Antibody variants against a Thermoproteus zinc finger protein

A lone tyrosine, at the end of an arginine-rich helical stretch, is the only aromatic residue in this site on a zinc finger protein from Thermoproteus. The site also includes strand residues and a helical face where acidic and hydrophobic side chains mingle. The binder is an antibody Fv. All structures and binding outcomes here are computed predictions, with no measured affinities behind them.

Target sequence: MIVFQTDFKCPRCGRLLTFVEDDSAIWLGCDHCLRYVKIDRRGVRRYWNYVQHRVLWRDLLRDLYESFELAVVS

Starting antibody: VH: QVQLVESGAEVKKPGSSVKVSCKASGGSSSSSLLSWVRQAPGQGPEWMGGIDMFADYTKYAPKFQGRVTITADDFAGTVYMELSSLRSEDTAMYYCAKMRRLGRNWVLSVWGKGTTVTVSS VL: QSVLTQPPSVSAAPGQKVTISCSGSSSDIDSAHVSWYQQLPGTAPKLLIYDNNKRPSGIPDRFSGSKSGTSATLGITGLQTGDEADYYCGTSDRRSPLIYVFGGGTKLTVL

Structure prediction before any mutation:
Amino acid sequence: MIVFQTDFKCPRCGRLLTFVEDDSAIWLGCDHCLRYVKIDRRGVRRYWNYVQHRVLWRDLLRDLYESFELAVVS
Amino acid sequence: QVQLVESGAEVKKPGSSVKVSCKASGGSSSSSLLSWVRQAPGQGPEWMGGIDMFADYTKYAPKFQGRVTITADDFAGTVYMELSSLRSEDTAMYYCAKMRRLGRNWVLSVWGKGTTVTVSS
Amino acid sequence: QSVLTQPPSVSAAPGQKVTISCSGSSSDIDSAHVSWYQQLPGTAPKLLIYDNNKRPSGIPDRFSGSKSGTSATLGITGLQTGDEADYYCGTSDRRSPLIYVFGGGTKLTVL
Repeated sequence: MIVFQTDFKCPRCGRLLTFVEDDSAIWLGCDHCLRYVKIDRRGVRRYWNYVQHRVLWRDLLRDLYESFELAVVS
Repeated sequence: QVQLVESGAEVKKPGSSVKVSCKASGGSSSSSLLSWVRQAPGQGPEWMGGIDMFADYTKYAPKFQGRVTITADDFAGTVYMELSSLRSEDTAMYYCAKMRRLGRNWVLSVWGKGTTVTVSS
Repeated sequence: QSVLTQPPSVSAAPGQKVTISCSGSSSDIDSAHVSWYQQLPGTAPKLLIYDNNKRPSGIPDRFSGSKSGTSATLGITGLQTGDEADYYCGTSDRRSPLIYVFGGGTKLTVL
């Protein structure tokens, strides 16, 4: 399990969002608001770059944050 | 710089089903929030449903609930819309559109060129 | 029935100004934050205004938006024949923003 604080701010409370990676998923969420969204590990393959031979983490995190915004702004 | 491409035009008989695909190209090879919108001749656009691929959930307009299914191929980054029990009034242009957060708005920021589905006996 | 109401048509001469209204009456939609779409003949809709009054990159400043209460307004100044199109307001559902709603549309004729 990998856990670190991102530079994305929670739109509800303004605290920095936490990134969590485990065996099955990657999570992004707010520890204060207790809201998280996830991407299944199979979905990470959509961000593989064949030229650079790496996952485009910036694009993945941007898209994951957008899903989080949708989940909490309602 | 995402570009969206729907599959080619289709002609269908009443009572059958159609499955239209939408593939993103340029920039990122995937899209997390995608909607399907149709527009019958001479009418305004009509939101049919949408998918959040990260949350793996879909929403459908009540008018299409039970007839429409939106799915995704996670590996290919392709989204599909299947409409069953086709009727002549389903003849329309069908668009996929990328939803994004802009300001305080959720908007359909990038639209495909659309694909025609014609239902005739 | 549409929950976003627009006049069915408006018209004005080249160089003039026109406004198009959009009003919502349902508590199920986010009528406080609307977007506008332009649909030129034979093309897909294109985002014109978001968050009531903001323009995406590439949209000229003669297109403007405003809001008063639950009513939004699209303004177009210096009308050109190329502005002849259908215009739609849109917004998301208040509780589930993936759900989207369009207004019935307004046909702009430039005479």

H: and L: mark the antibody's heavy and light chains, each numbered sequentially rather than by an antibody scheme. Residues without a prefix belong to the target. Each variant is built on and compared with the parent, the best design up to that point.

1. Q: What does H:F54G do in CDR-H2? A: The variant ranks worse, and the parent stays. H:Phe54 lies against Ile39, Tyr47, Asp63, Leu64 and Ser67, spanning strand and helices. With glycine, the model cannot place the antibody reliably. Losing the ring probably leaves this partly hydrophobic patch uncovered.

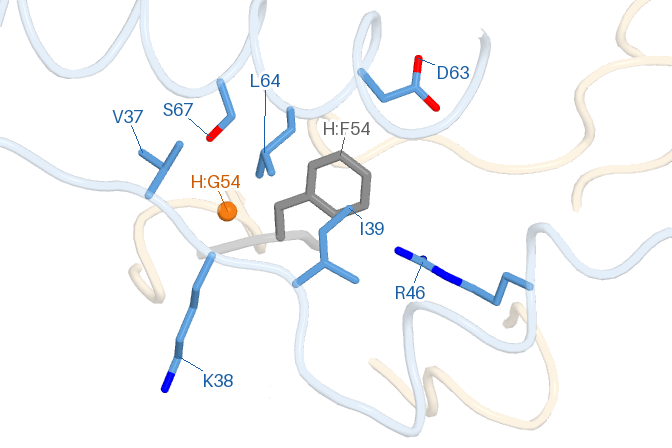
H:F54G near Ile39, Asp63, Leu64 and Ser67, with the old side chain gray, the new one orange and target residues blue. These views use one predicted model apiece and draw its polar contacts as dashes; some don't hold up in repeat predictions, and the text doesn't count them.

2. Q: How does H:S30I + H:S32A fare in CDR-H1? A: It ranks about the same and is not kept. Isoleucine rests against Arg46 as H:Ser30 does, while alanine makes fuller contact with Asp63, which H:Ser32 only grazes. Elsewhere, the backbone hydrogen bond from L:Arg95 to Ser74 disappears. The two hydroxyls seem dispensable in this parent, though opposing effects could be cancelling.

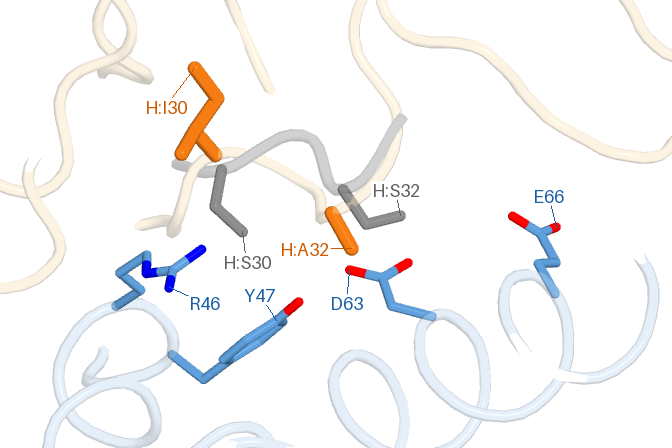
H:S30I + H:S32A with Arg46, Tyr47, Asp63 and Glu66.

3. Q: What follows from L:R95T in CDR-L3? A: By the model, this variant is less likely to bind, so it is dropped. L:Arg95 hydrogen-bonds to Ser74 through its backbone, and the threonine version has no dependable pose. Threonine has the same backbone atoms, so that contact does not explain the result. A beta-branched residue may favor a different loop shape.

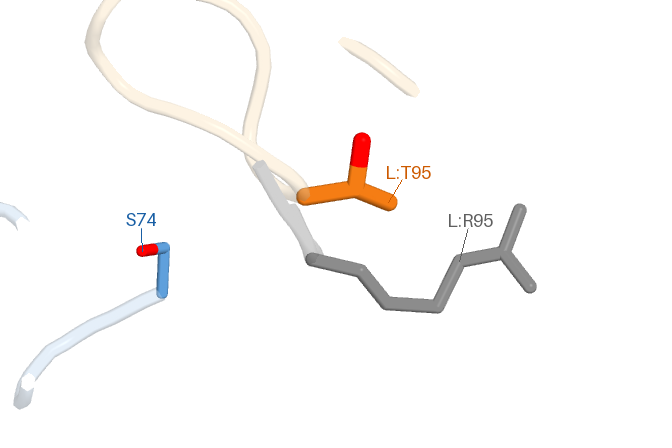
L:R95T beside Ser74.

4. Q: How does H:W106Y compare in CDR-H3? A: It ranks worse, leaving the parent in place. H:Trp106 covers Glu66, Glu69 and Leu70 on the helix, whereas the tyrosine variant cannot be positioned with confidence. Tyrosine is still aromatic, but its single ring may offer too little surface for the leucine and the glutamates' nonpolar stems.

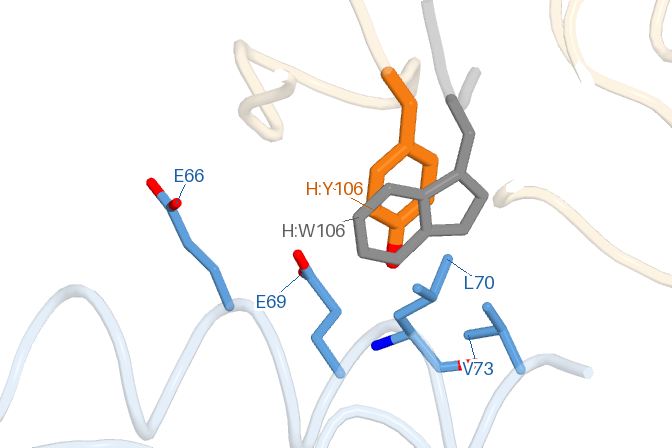
H:W106Y with Glu66, Glu69, Leu70 and Val73.

5. Q: What happens with H:S32P + L:P97L, in CDR-H1 and CDR-L3? A: The pair ranks better and becomes the parent. H:Pro32 settles against Asp63, and L:Leu97 meets Leu70 and Val73, where the old proline only brushes Leu70 and Ser74. H:Phe54 trades its Tyr47 contact for contact with Lys38, including a hydrogen bond between their backbones. Framework H:Phe75 reaches Arg42, and L:Arg95 loses its bond to Ser74. Proline may steady CDR-H1 while leucine extends the hydrophobic contact, but neither swap can be credited alone.

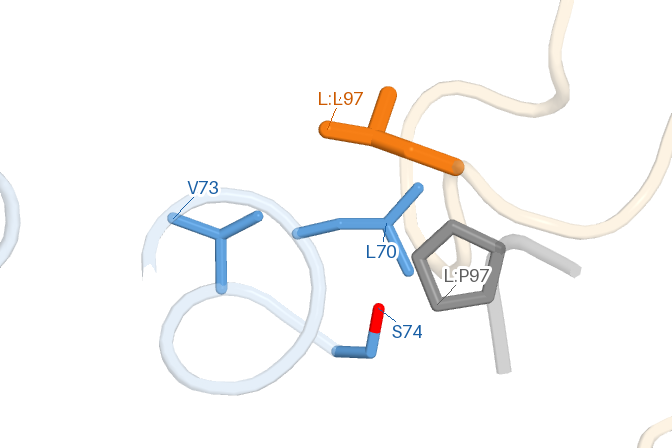
L:P97L with Leu70, Val73 and Ser74.

6. Q: Where does H:S31T + L:L98Q, in the same two loops, land? A: It ranks worse and is set aside. H:Thr31 loses the serine's faint contact with Asp63 and Glu66. L:Gln98 touches Leu70 more than the leucine does, H:Ser30 gains a hydrogen bond and packing with Tyr47, and H:Arg101 meets Glu66. These gains do not explain the decline. A polar amide beside Leu70 may be costly, but either swap could be responsible.

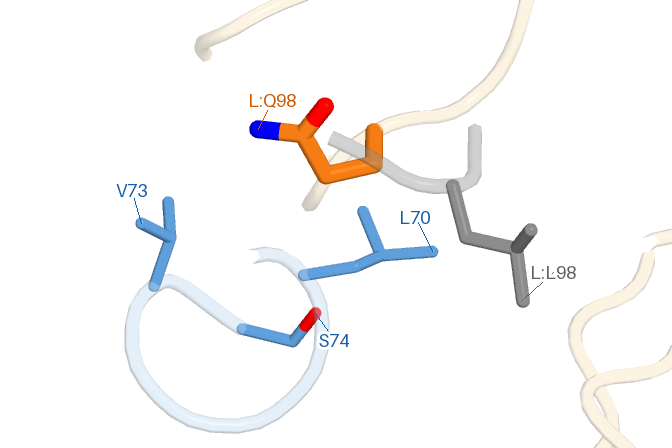
L:L98Q with Leu70, Val73 and Ser74.

7. Q: What is the effect of H:F54L in CDR-H2? A: The model finds it far less likely to bind, and the parent stands. H:Phe54 now contacts Lys38, Ile39, Asp63, Leu64 and Ser67, besides making its backbone bond to Lys38. Leucine yields no reliable complex. Taken with glycine, this suggests that the patch needs the size and flat shape of a ring as well as hydrophobicity.

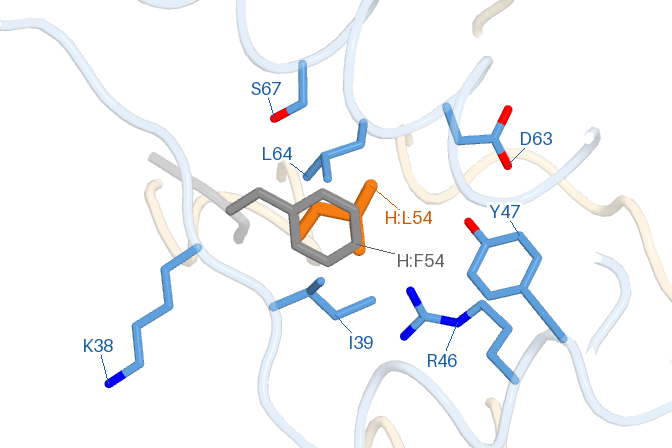
H:F54L among Lys38, Ile39, Asp63, Leu64 and Ser67.

8. Q: What comes of L:S96N in CDR-L3? A: This variant ranks better, and the swap is carried forward. Serine and asparagine both merely skim Ser74, so the contacts offer no explanation. Asparagine often suits tight turns and might support the loop's shape.

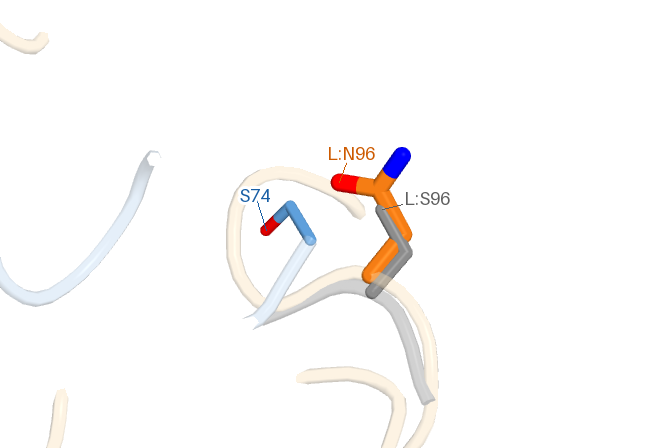
L:S96N beside Ser74.

9. Q: How does the model judge H:S31G + H:L33G in CDR-H1? A: It ranks far worse and is discarded. H:Gly31 replaces the serine's light contacts with a backbone hydrogen bond to Asp63, but H:Gly33 gives up the leucine's contact with Leu70. H:Ser29 reaches Asp59 and H:Pro32 reaches Glu66, while H:Phe54 lets go of Lys38 and H:Arg101 loses a backbone bond to Glu66. Lost hydrophobic contact and a floppier loop are both plausible causes.

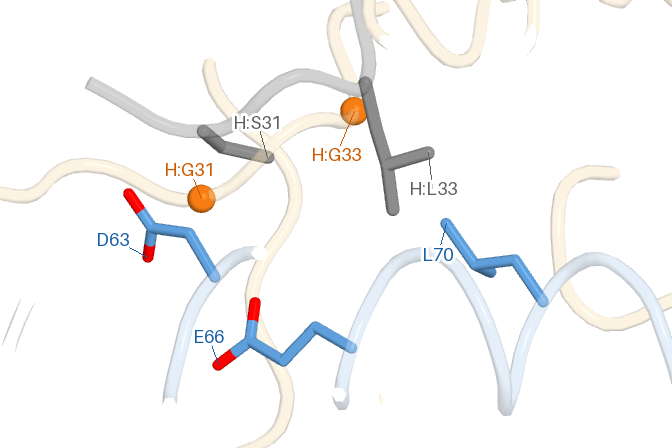
H:S31G + H:L33G with Asp63, Glu66 and Leu70.

10. Q: What does H:F54L do now that the parent carries L:Asn96? A: Again it ranks far worse and is not kept. The phenylalanine has the same partners as in variant 7, and leucine again leaves the pose uncertain. The light-chain change evidently cannot compensate for the missing ring.

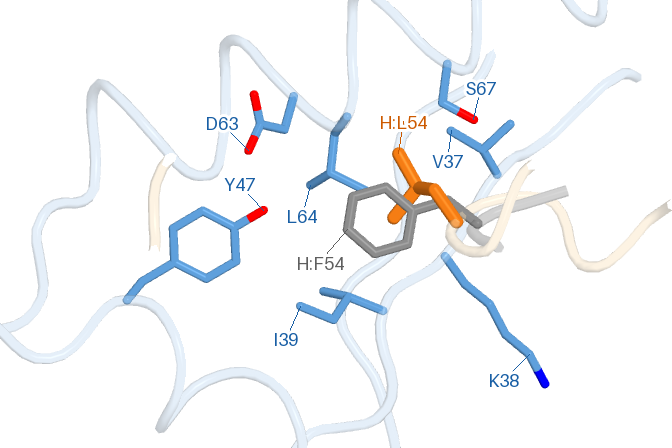
H:F54L laid onto the earlier design's pose, with Lys38, Ile39, Asp63, Leu64 and Ser67.

11. Q: And H:L33T, on its own in CDR-H1? A: Binding is predicted to be far less likely, so the parent remains. H:Leu33 sits against Leu70, which the shorter, more polar threonine hardly reaches. L:Leu97 also loses Leu70, and H:Arg101 loses its backbone bond to Glu66. This single swap shows that the position matters. The likely need is enough hydrophobic reach to meet Leu70, which also fits the glycine in variant 9.

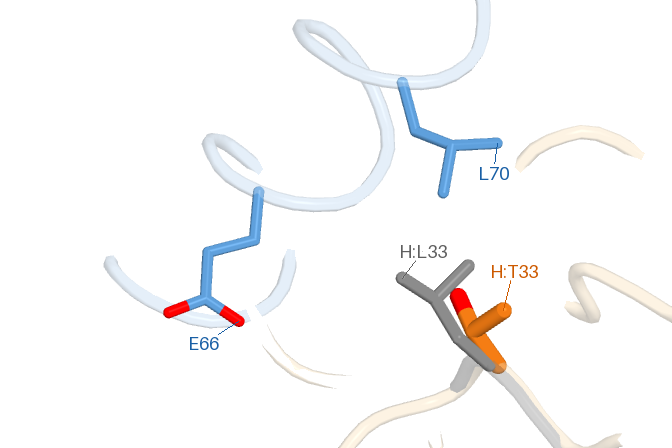
H:L33T with Glu66 and Leu70.

12. Q: What does H:A55V bring to CDR-H2? A: It ranks far worse and is dropped. H:Ala55 lightly touches Val37, Ser67 and Ala71, and with valine no convincing pose emerges. Light contact need not mean spare room: two more methyl groups may crowd the junction of strand and helix, right beside H:Phe54.

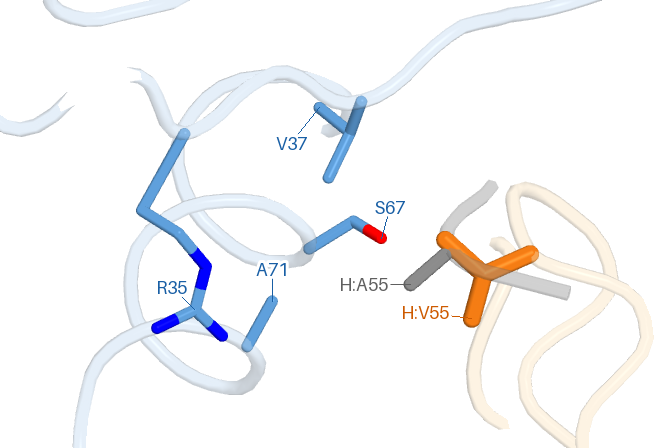
H:A55V with Arg35, Val37, Ser67 and Ala71.

13. Q: How does H:P32L turn out in CDR-H1? A: This variant is far less likely to bind, by the model, and goes no further. H:Pro32 rests against Asp63, while the leucine version has no trustworthy placement. Serine, alanine and proline are all accommodated here, so leucine is probably too bulky. Losing proline's backbone restraint may add to the cost.

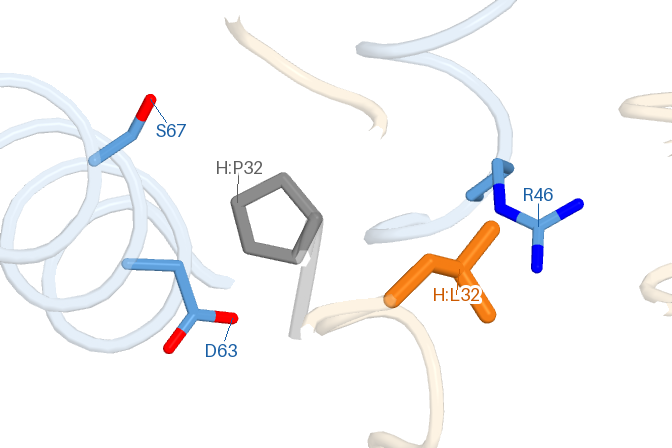
H:P32L with Arg46, Asp63 and Ser67.

14. Q: What results from H:R100N + L:R95N, in CDR-H3 and CDR-L3? A: The pair ranks far worse, and the parent is unchanged. H:Arg100 forms salt bridges with Asp63 and Glu66, despite the like charge of nearby Arg62, while L:Arg95 only grazes Val73 and Ser74. The variant cannot be placed reliably. Short, neutral asparagine cannot replace those bridges, but variant 3 shows that L:Arg95 is sensitive too, so either swap may contribute.

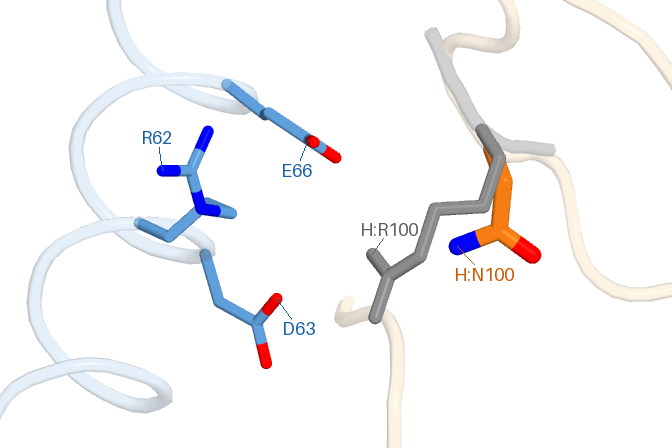
H:R100N with Arg62, Asp63 and Glu66.

15. Q: What about H:W106H in CDR-H3? A: It ranks far worse and is left behind. The tryptophan lies across Glu66, Glu69 and Leu70, and histidine gives no dependable complex. Its small, polar ring presumably covers this surface poorly, in keeping with the tyrosine result.

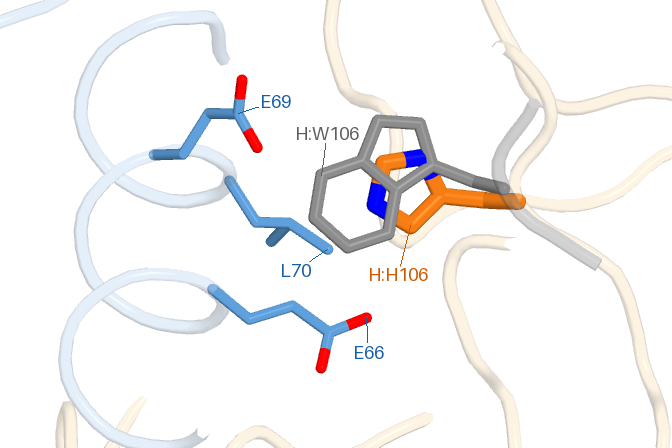
H:W106H with Glu66, Glu69 and Leu70.

16. Q: How does H:W106F + L:L97K, in CDR-H3 and CDR-L3, compare? A: The model rates it less likely to bind, so the parent stays. H:Phe106 keeps Glu69 and Leu70 but misses Glu66. L:Lys97 keeps Leu70, loses Val73 and adds a backbone hydrogen bond to Ser74. Both swaps reduce hydrophobic coverage of the helix, which may account for the decline, though their effects cannot be separated.

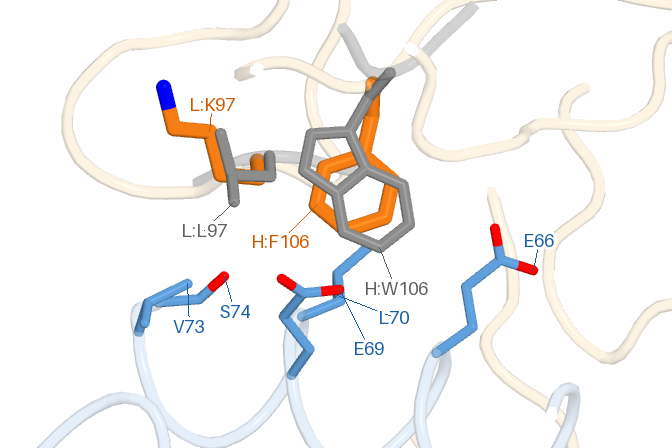
H:W106F + L:L97K with Glu66, Glu69, Leu70, Val73 and Ser74.

17. Q: What does H:M53E change in CDR-H2? A: The variant ranks better and takes over as parent. H:Met53 has no consistent target contact, whereas glutamate forms a salt bridge with Arg46. H:Lys98 also gains a bridge to Glu66, although H:Arg100 loses its bridge to Asp63, H:Arg101 its backbone bond to Glu66, and L:Leu97 its contact with Leu70. The benefit probably comes from placing a negative charge beside the arginine-rich stretch.

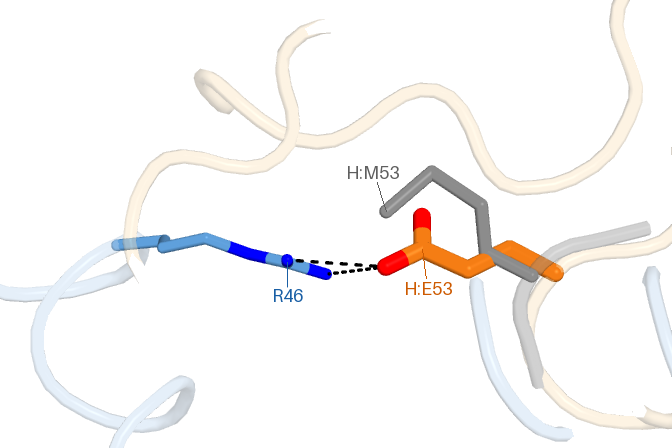
H:M53E beside Arg46.

18. Q: What is the outcome of H:W106F + L:L97G, in CDR-H3 and CDR-L3? A: It ranks worse and is not adopted. Tryptophan touches Glu69 and Leu70 in this parent, while phenylalanine touches Glu66 and Leu70. L:Gly97 trades the Val73 contact for a backbone bond to Ser74. H:Arg100 and H:Arg101 regain the bonds lost in variant 17, but H:Lys98 loses its bridge and H:Ser30 its packing with Tyr47. Reduced hydrophobic surface is again a plausible cause, with neither swap isolated.

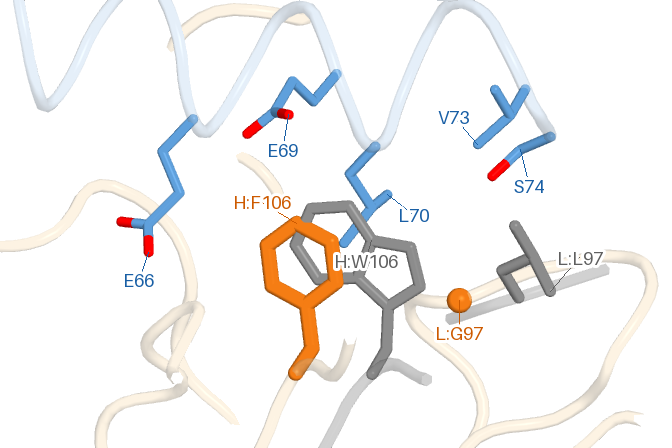
H:W106F + L:L97G with Glu66, Glu69, Leu70, Val73 and Ser74.

The best design overall is variant 17, carrying H:S32P + H:M53E + L:S96N + L:P97L. It ranks far better than the start, and its predicted interface is moderately confident.

Final antibody: VH: QVQLVESGAEVKKPGSSVKVSCKASGGSSSSPLLSWVRQAPGQGPEWMGGIDEFADYTKYAPKFQGRVTITADDFAGTVYMELSSLRSEDTAMYYCAKMRRLGRNWVLSVWGKGTTVTVSS VL: QSVLTQPPSVSAAPGQKVTISCSGSSSDIDSAHVSWYQQLPGTAPKLLIYDNNKRPSGIPDRFSGSKSGTSATLGITGLQTGDEADYYCGTSDRRNLLIYVFGGGTKLTVL

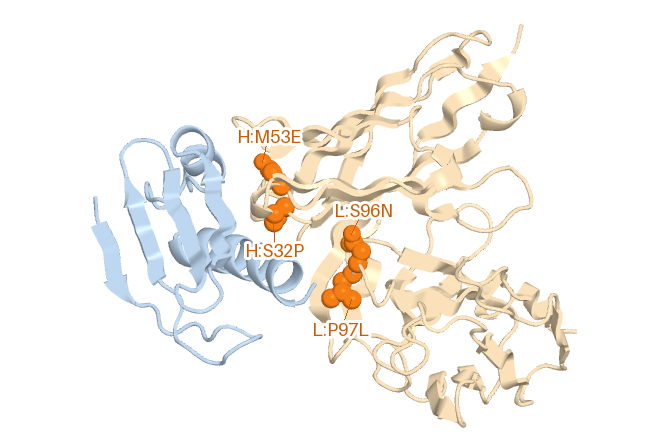
The final complex, with the target pale blue, the antibody pale orange and side chains that differ from the start as orange spheres.

For this target, the predictions favor an aromatic anchor where strand meets helix: H:Phe54 against Lys38, Ile39, Asp63, Leu64 and Ser67, with small H:Ala55 beside it. They also favor hydrophobic cover for Leu70, chiefly from H:Leu33 and the broad ring of H:Trp106. Compact H:Pro32 at Asp63 and L:Leu97 at Val73 help as a pair, and L:Asn96 helps for reasons the contacts do not reveal.

Around this core, the modelled interface matches charges: H:Glu53 meets Arg46, while H:Lys98 and H:Arg101 meet Glu66 and Glu69, though those last two are not tested by swaps. The predictions argue against shrinking H:Phe54, H:Leu33 or H:Trp106, adding bulk at H:Pro32 or H:Ala55, and replacing L:Arg95 with threonine or both it and H:Arg100 with asparagine. In these variants, a new backbone hydrogen bond does not make up for lost hydrophobic contact.